# Nanobody edits at a helical surface of interleukin-15

The nanobody covers a largely helical surface of interleukin-15 from Marmota monax, where exposed leucine, valine and isoleucine side chains lie among several glutamates and a histidine. The structures described here are computed, as is each judgment of whether an edit helps, harms or preserves binding; nothing is measured.

Target sequence: NWEDVRKDLQKIENLIQSLHMDATLYTESDVHPRCKVTAMNCFLLELEVISHESRDGDIEETVKNLILLANSSLSSNGNITESGCKVCEELEEKNITEFLESFKHIVQMFINPP

Starting nanobody: EVQLVESGGGLVQPGGSLTLSCAASGSGFIIYYMAWYRQAPGKKRELVAGIGSLGLIIYMDSVKGRFTISRDNAKNSVYLQMNSLRAEDTAVYYCAARALSRDRPSERPFYWGQGTLVTVSS

Numbering is sequential along each chain and follows no antibody scheme. In the starting design, CDR1 lies against target Leu45, Val49 and His52, CDR2 gathers around target Glu48, and CDR3 arginines pair with acidic residues. Each variant is built from and compared with the parent, the best design so far.

## I58S

The first variant carries I58S in CDR2; relative to the parent, predicted binding deteriorates. Binder Ile58 rests against target Asn41 and Leu45, whereas serine only grazes target Asn79. The pose shifts, and binder Tyr32 loses target His52 and Glu53. A small polar side chain probably cannot replace isoleucine's nonpolar support on the helix. Ile58 stays.

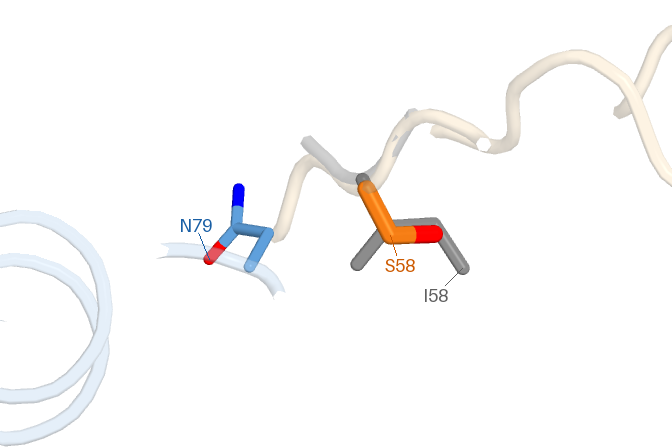
I58S near target Asn79, with the old binder laid onto the new pose, the old side chain gray, the new one orange and the target blue. The close-ups each come from a single predicted structure, whose polar contacts are dashed; the text counts only contacts that most of the models share.

## F29Y+Y33F

The predicted effect of F29Y+Y33F, both in CDR1, is slightly favorable for binding. Neither residue at binder position 29 makes a lasting target contact. Phe33 keeps its ring against target Leu45 but lacks the hydroxyl that bonds to target Glu46. As the pose shifts, binder Tyr32 trades target His52 and Glu53 for Leu45, and binder Arg98 gains a salt bridge to target Glu89. The lost hydrogen bond seems dispensable, although neither edit can be credited alone. Both are carried forward.

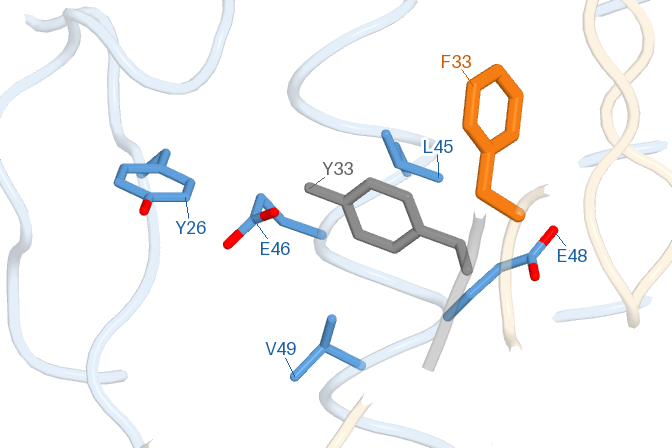
Y33F with target Tyr26, Leu45, Glu46, Glu48 and Val49.

## G52S+S53E

CDR2 receives G52S+S53E, and the computed outcome for binding is an improvement. Binder Gly52 hardly reaches target Glu48, while serine supplies a hydrogen bond to it. Binder Glu53 keeps a hydrogen bond to target His52, but gives up Ser53's bonds to Glu48 and brings a negative charge near that carboxylate. The new serine bond may outweigh the repulsion, though this pair alone cannot show it. The variant becomes the parent.

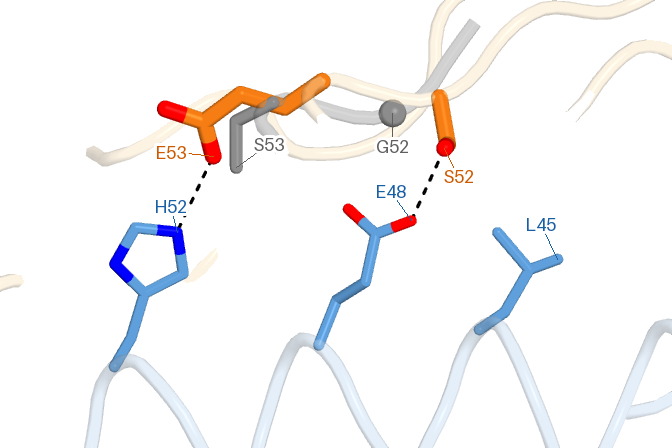
G52S and S53E with target Leu45, Glu48 and His52.

## L56S+F110K

With L56S in CDR2 and F110K in CDR3, modelled binding weakens. Binder Leu56 lies against target Leu44 and Leu45; serine instead hydrogen-bonds to target Asn71. Binder Lys110 turns a marginal contact with target Glu89 into a salt bridge. These polar gains plausibly fail to repay the lost burial of the leucines, but the edits are not separated. Neither is kept.

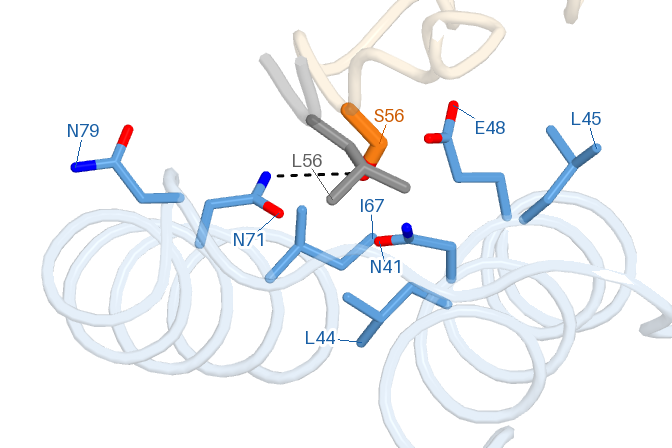
L56S amid target residues including Leu44, Leu45 and Asn71.

## L100I

The CDR3 edit L100I is predicted to be unfavorable for binding. Both isomers contact target Val49 and His52. Elsewhere, binder Arg108 loses its salt bridge to target Glu93, while contacts form with target Asn71 and Asn79. Isoleucine's branch near the backbone may suit the loop less well, but the contacts offer no clear explanation. Leu100 stays.

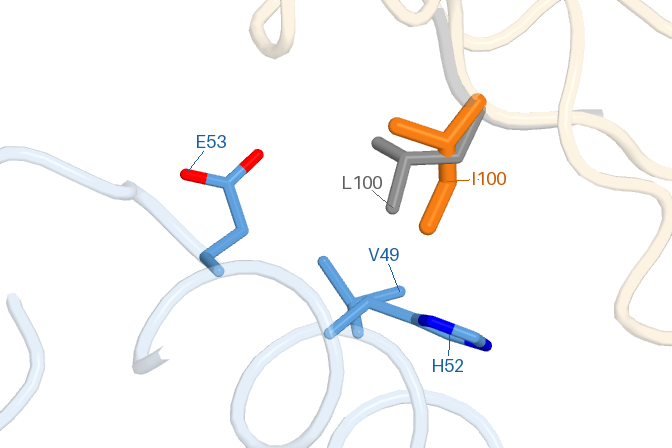
L100I with target Val49, His52 and Glu53.

## L54W+R102W

The next variant takes L54W in CDR2 and R102W in CDR3, and the expected outcome is a decline in binding. Binder Leu54 touches target Glu48, Lys64 and Ile67; tryptophan adds Ser51, Glu60 and Val63. Binder position 102 goes from brushing target Arg55 to a backbone hydrogen bond with it, and the Arg108 bridge to target Glu93 is lost. Broader contact does not ensure a better design, and which tryptophan carries the cost is unresolved. The parent is retained.

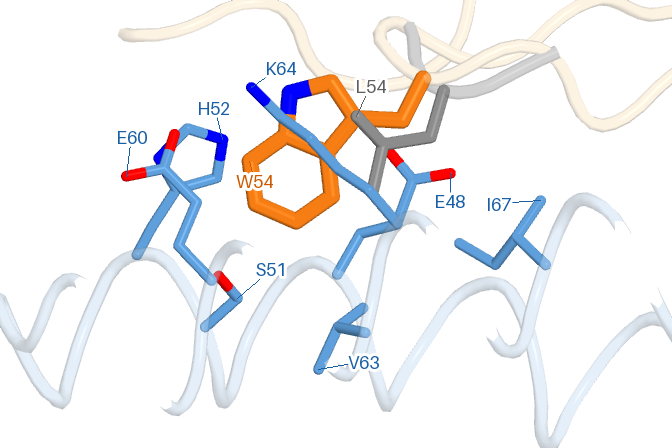
L54W amid target residues including Glu48, Glu60, Val63 and Ile67.

## E53S

With the CDR2 reversion E53S, predicted binding persists about unchanged. Binder Ser53 removes the like-charge pairing and hydrogen-bonds to both target Glu48 and His52, though binder Leu100 loses contact with that histidine. Position 53 apparently accepts either residue, which points to G52S as the source of the earlier gain. The parent keeps Glu53.

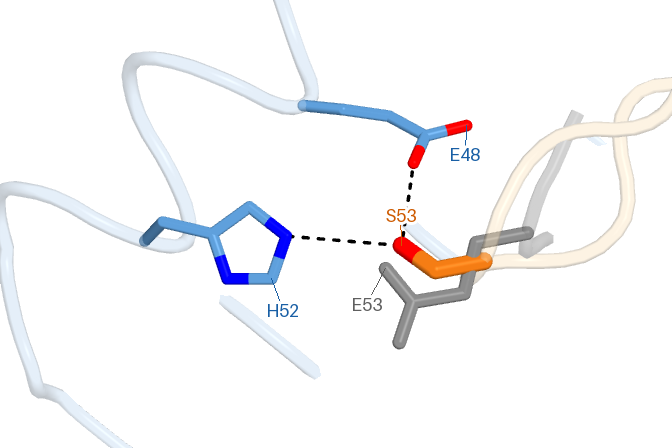
E53S with target Glu48 and His52.

## E53S+L54F

The computed effect of E53S+L54F in CDR2 is roughly neutral for binding. Binder Ser53 again bonds to target Glu48 and His52. Phe54 keeps leucine's contacts and adds target Ser51, His52 and Val63. Meanwhile, binder Gly55, Leu100 and Arg108 lose their respective contacts with target Asn71, His52 and Glu93. Gains and losses may cancel, and the pair is not adopted.

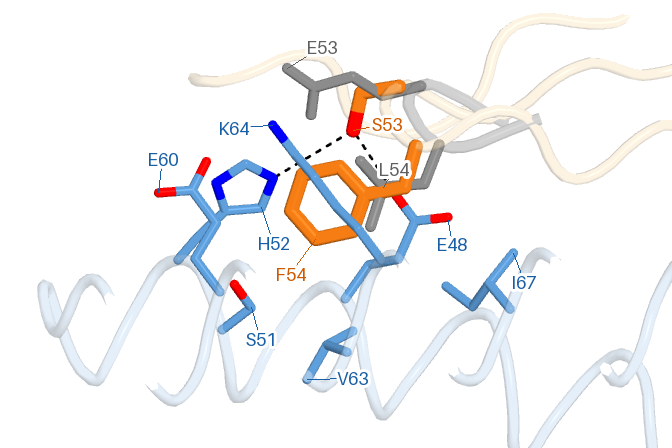
E53S and L54F amid target residues including Glu48, Ser51, His52 and Val63.

## L54W+R98W

The binder receives L54W in CDR2 and R98W in CDR3, and the modelled outcome for binding is essentially no change. Binder Trp54 spreads onto target Ser51, His52, Glu60 and Val63 but leaves Ile67. At binder position 98, arginine touches target Cys88 and forms a salt bridge with Glu89; tryptophan lies against that glutamate and hydrogen-bonds to it. The two bulky rings appear tolerated together without net benefit, so the parent stands.

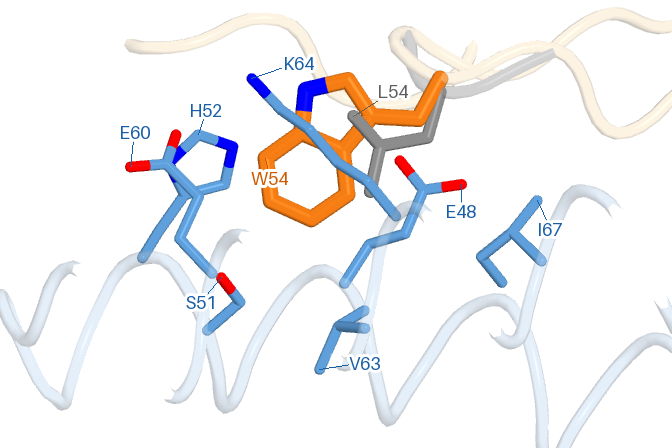
L54W amid target residues including Ser51, His52, Glu60 and Val63.

## I30S+Y32H

With I30S+Y32H in CDR1, predicted binding deteriorates. Binder position 30 exchanges nonpolar contact with target His52 for a hydrogen bond. Binder Tyr32 rests on target Val49, whereas histidine moves to target Leu45 and Glu48, bonding to the leucine's backbone. The hydrogen bonds from binder Glu53 to target His52 and from binder Gly55 to target Asn71 disappear. Reduced nonpolar cover may explain the decline, though either edit could be responsible. Both are dropped.

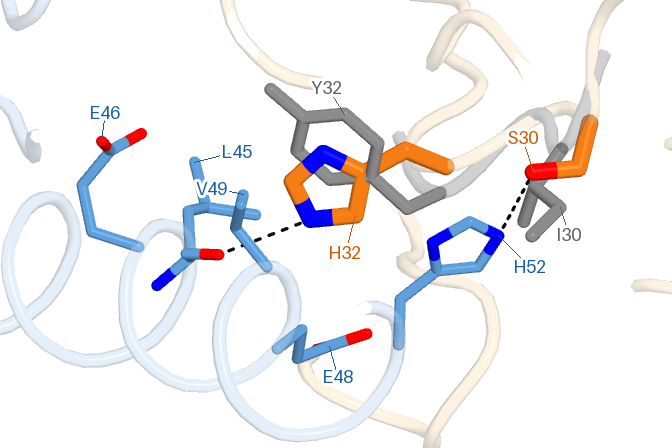
I30S and Y32H with target Leu45, Glu46, Glu48, Val49 and His52.

## S52H+R108N

The predicted effect of S52H in CDR2 with R108N in CDR3 is strongly unfavorable for binding. No reliable pose emerges, so only the parent's contacts can guide interpretation. There, binder Ser52 bonds to target Glu48, while binder Arg108 lies against target Tyr26 and Val49 and pairs with Glu46 and Glu93. Histidine may crowd the serine's site, and asparagine lacks arginine's reach and charge. Either or both could cause the drop, and neither is kept.

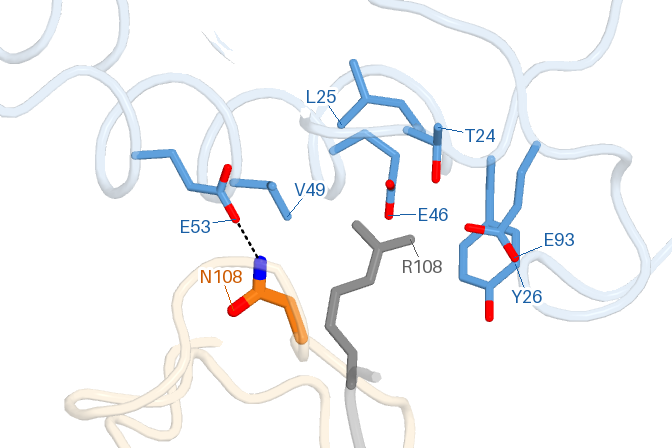
R108N amid target residues including Tyr26, Glu46, Val49 and Glu93.

## L54R

A single CDR2 edit, L54R, brings a computed decline in binding. Arginine forms a salt bridge with target Glu48 and hydrogen bonds to target Ser51 and His52, but gives up leucine's contact with target Ile67. Stripping water from a charged group in this partly nonpolar site may cost more than the new bonds return. The parent is unchanged.

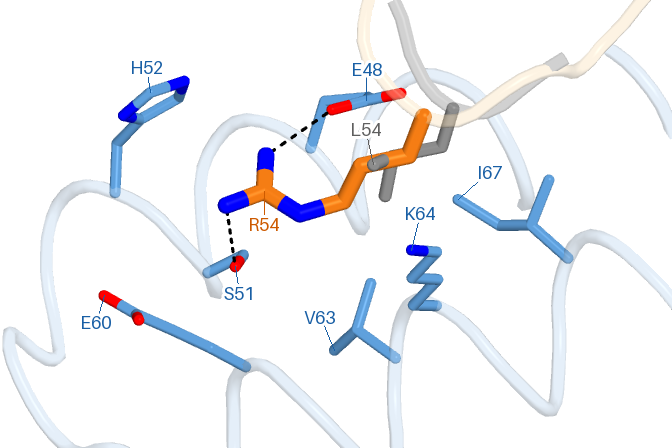
L54R amid target residues including Glu48, Ser51, His52 and Ile67.

## L54F

With L54F alone, predicted binding improves slightly. Binder Phe54 preserves the backbone hydrogen bond to target Glu48 and the contacts with target Glu48, Lys64 and Ile67, and extends to Ser51 and Val63. The ring probably fills this space between helices a little better than leucine, although no advantage shows alongside E53S. The Arg108 bridge to target Glu93 is lost here too, suggesting that it is not essential. This variant becomes the parent.

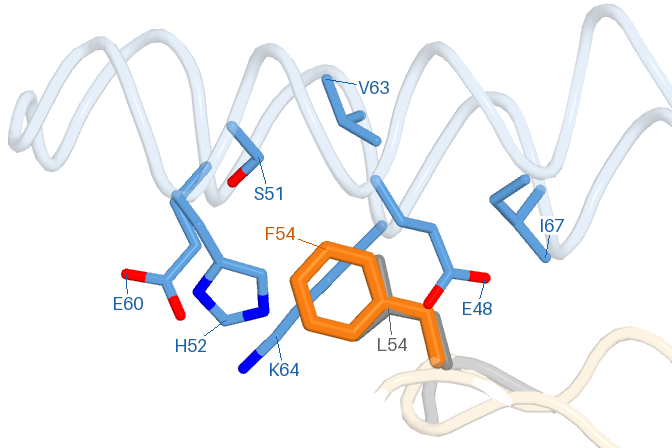
L54F amid target residues including Ser51, Val63, Lys64 and Ile67.

## R98K

The modelled effect of R98K in CDR3 is favorable for binding. Arginine and lysine each form a salt bridge with target Glu89, so the contacts do not account for the gain. Lysine's smaller charged group may simply be easier to accommodate. The edit is kept.

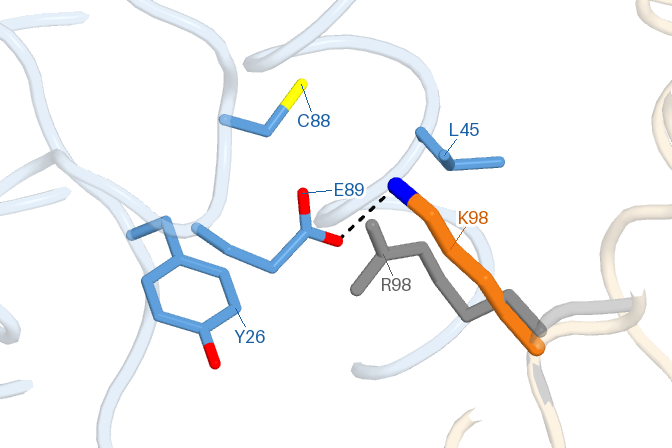
R98K with target Tyr26, Leu45, Cys88 and Glu89.

## F29Y+Y33F+G52S+S53E+L54F+R98K

The best design combines these edits. It is predicted to bind far better than the starting nanobody, and its interface is modelled with confidence.

Final sequence: EVQLVESGGGLVQPGGSLTLSCAASGSGYIIYFMAWYRQAPGKKRELVAGISEFGLIIYMDSVKGRFTISRDNAKNSVYLQMNSLRAEDTAVYYCAAKALSRDRPSERPFYWGQGTLVTVSS

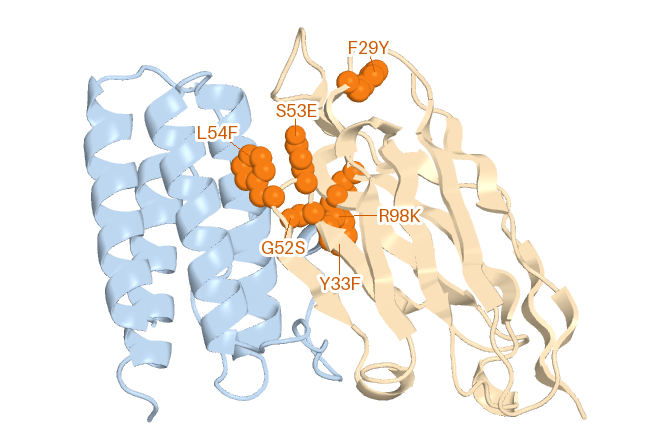
The final complex, with the target pale blue, the binder pale orange and side chains that differ from the start as orange spheres.

Against this target, the predictions favor nonpolar cover along the central helix: binder Phe33 and Leu56 on target Leu45, binder Ile58 on target Asn41, and binder Ile30, Tyr32 and Leu100 over target Val49 and His52. Beside target Glu48, they favor a small hydrogen-bond donor at binder position 52, accept serine or glutamate at 53, and prefer a hydrophobic residue at 54, with phenylalanine slightly ahead of leucine. The favored design meets the acidic flank with positive charge, pairing binder Lys98 with target Glu89 and binder Arg108 with target Glu46.

The predictions disfavor serine at binder position 58, arginine at 54 and isoleucine at 100. They also disfavor L56S+F110K, I30S+Y32H, L54W+R102W and above all S52H+R108N, each judged only as a pair. Across these variants, trading nonpolar contact for extra polar bonds tends to lower predicted binding.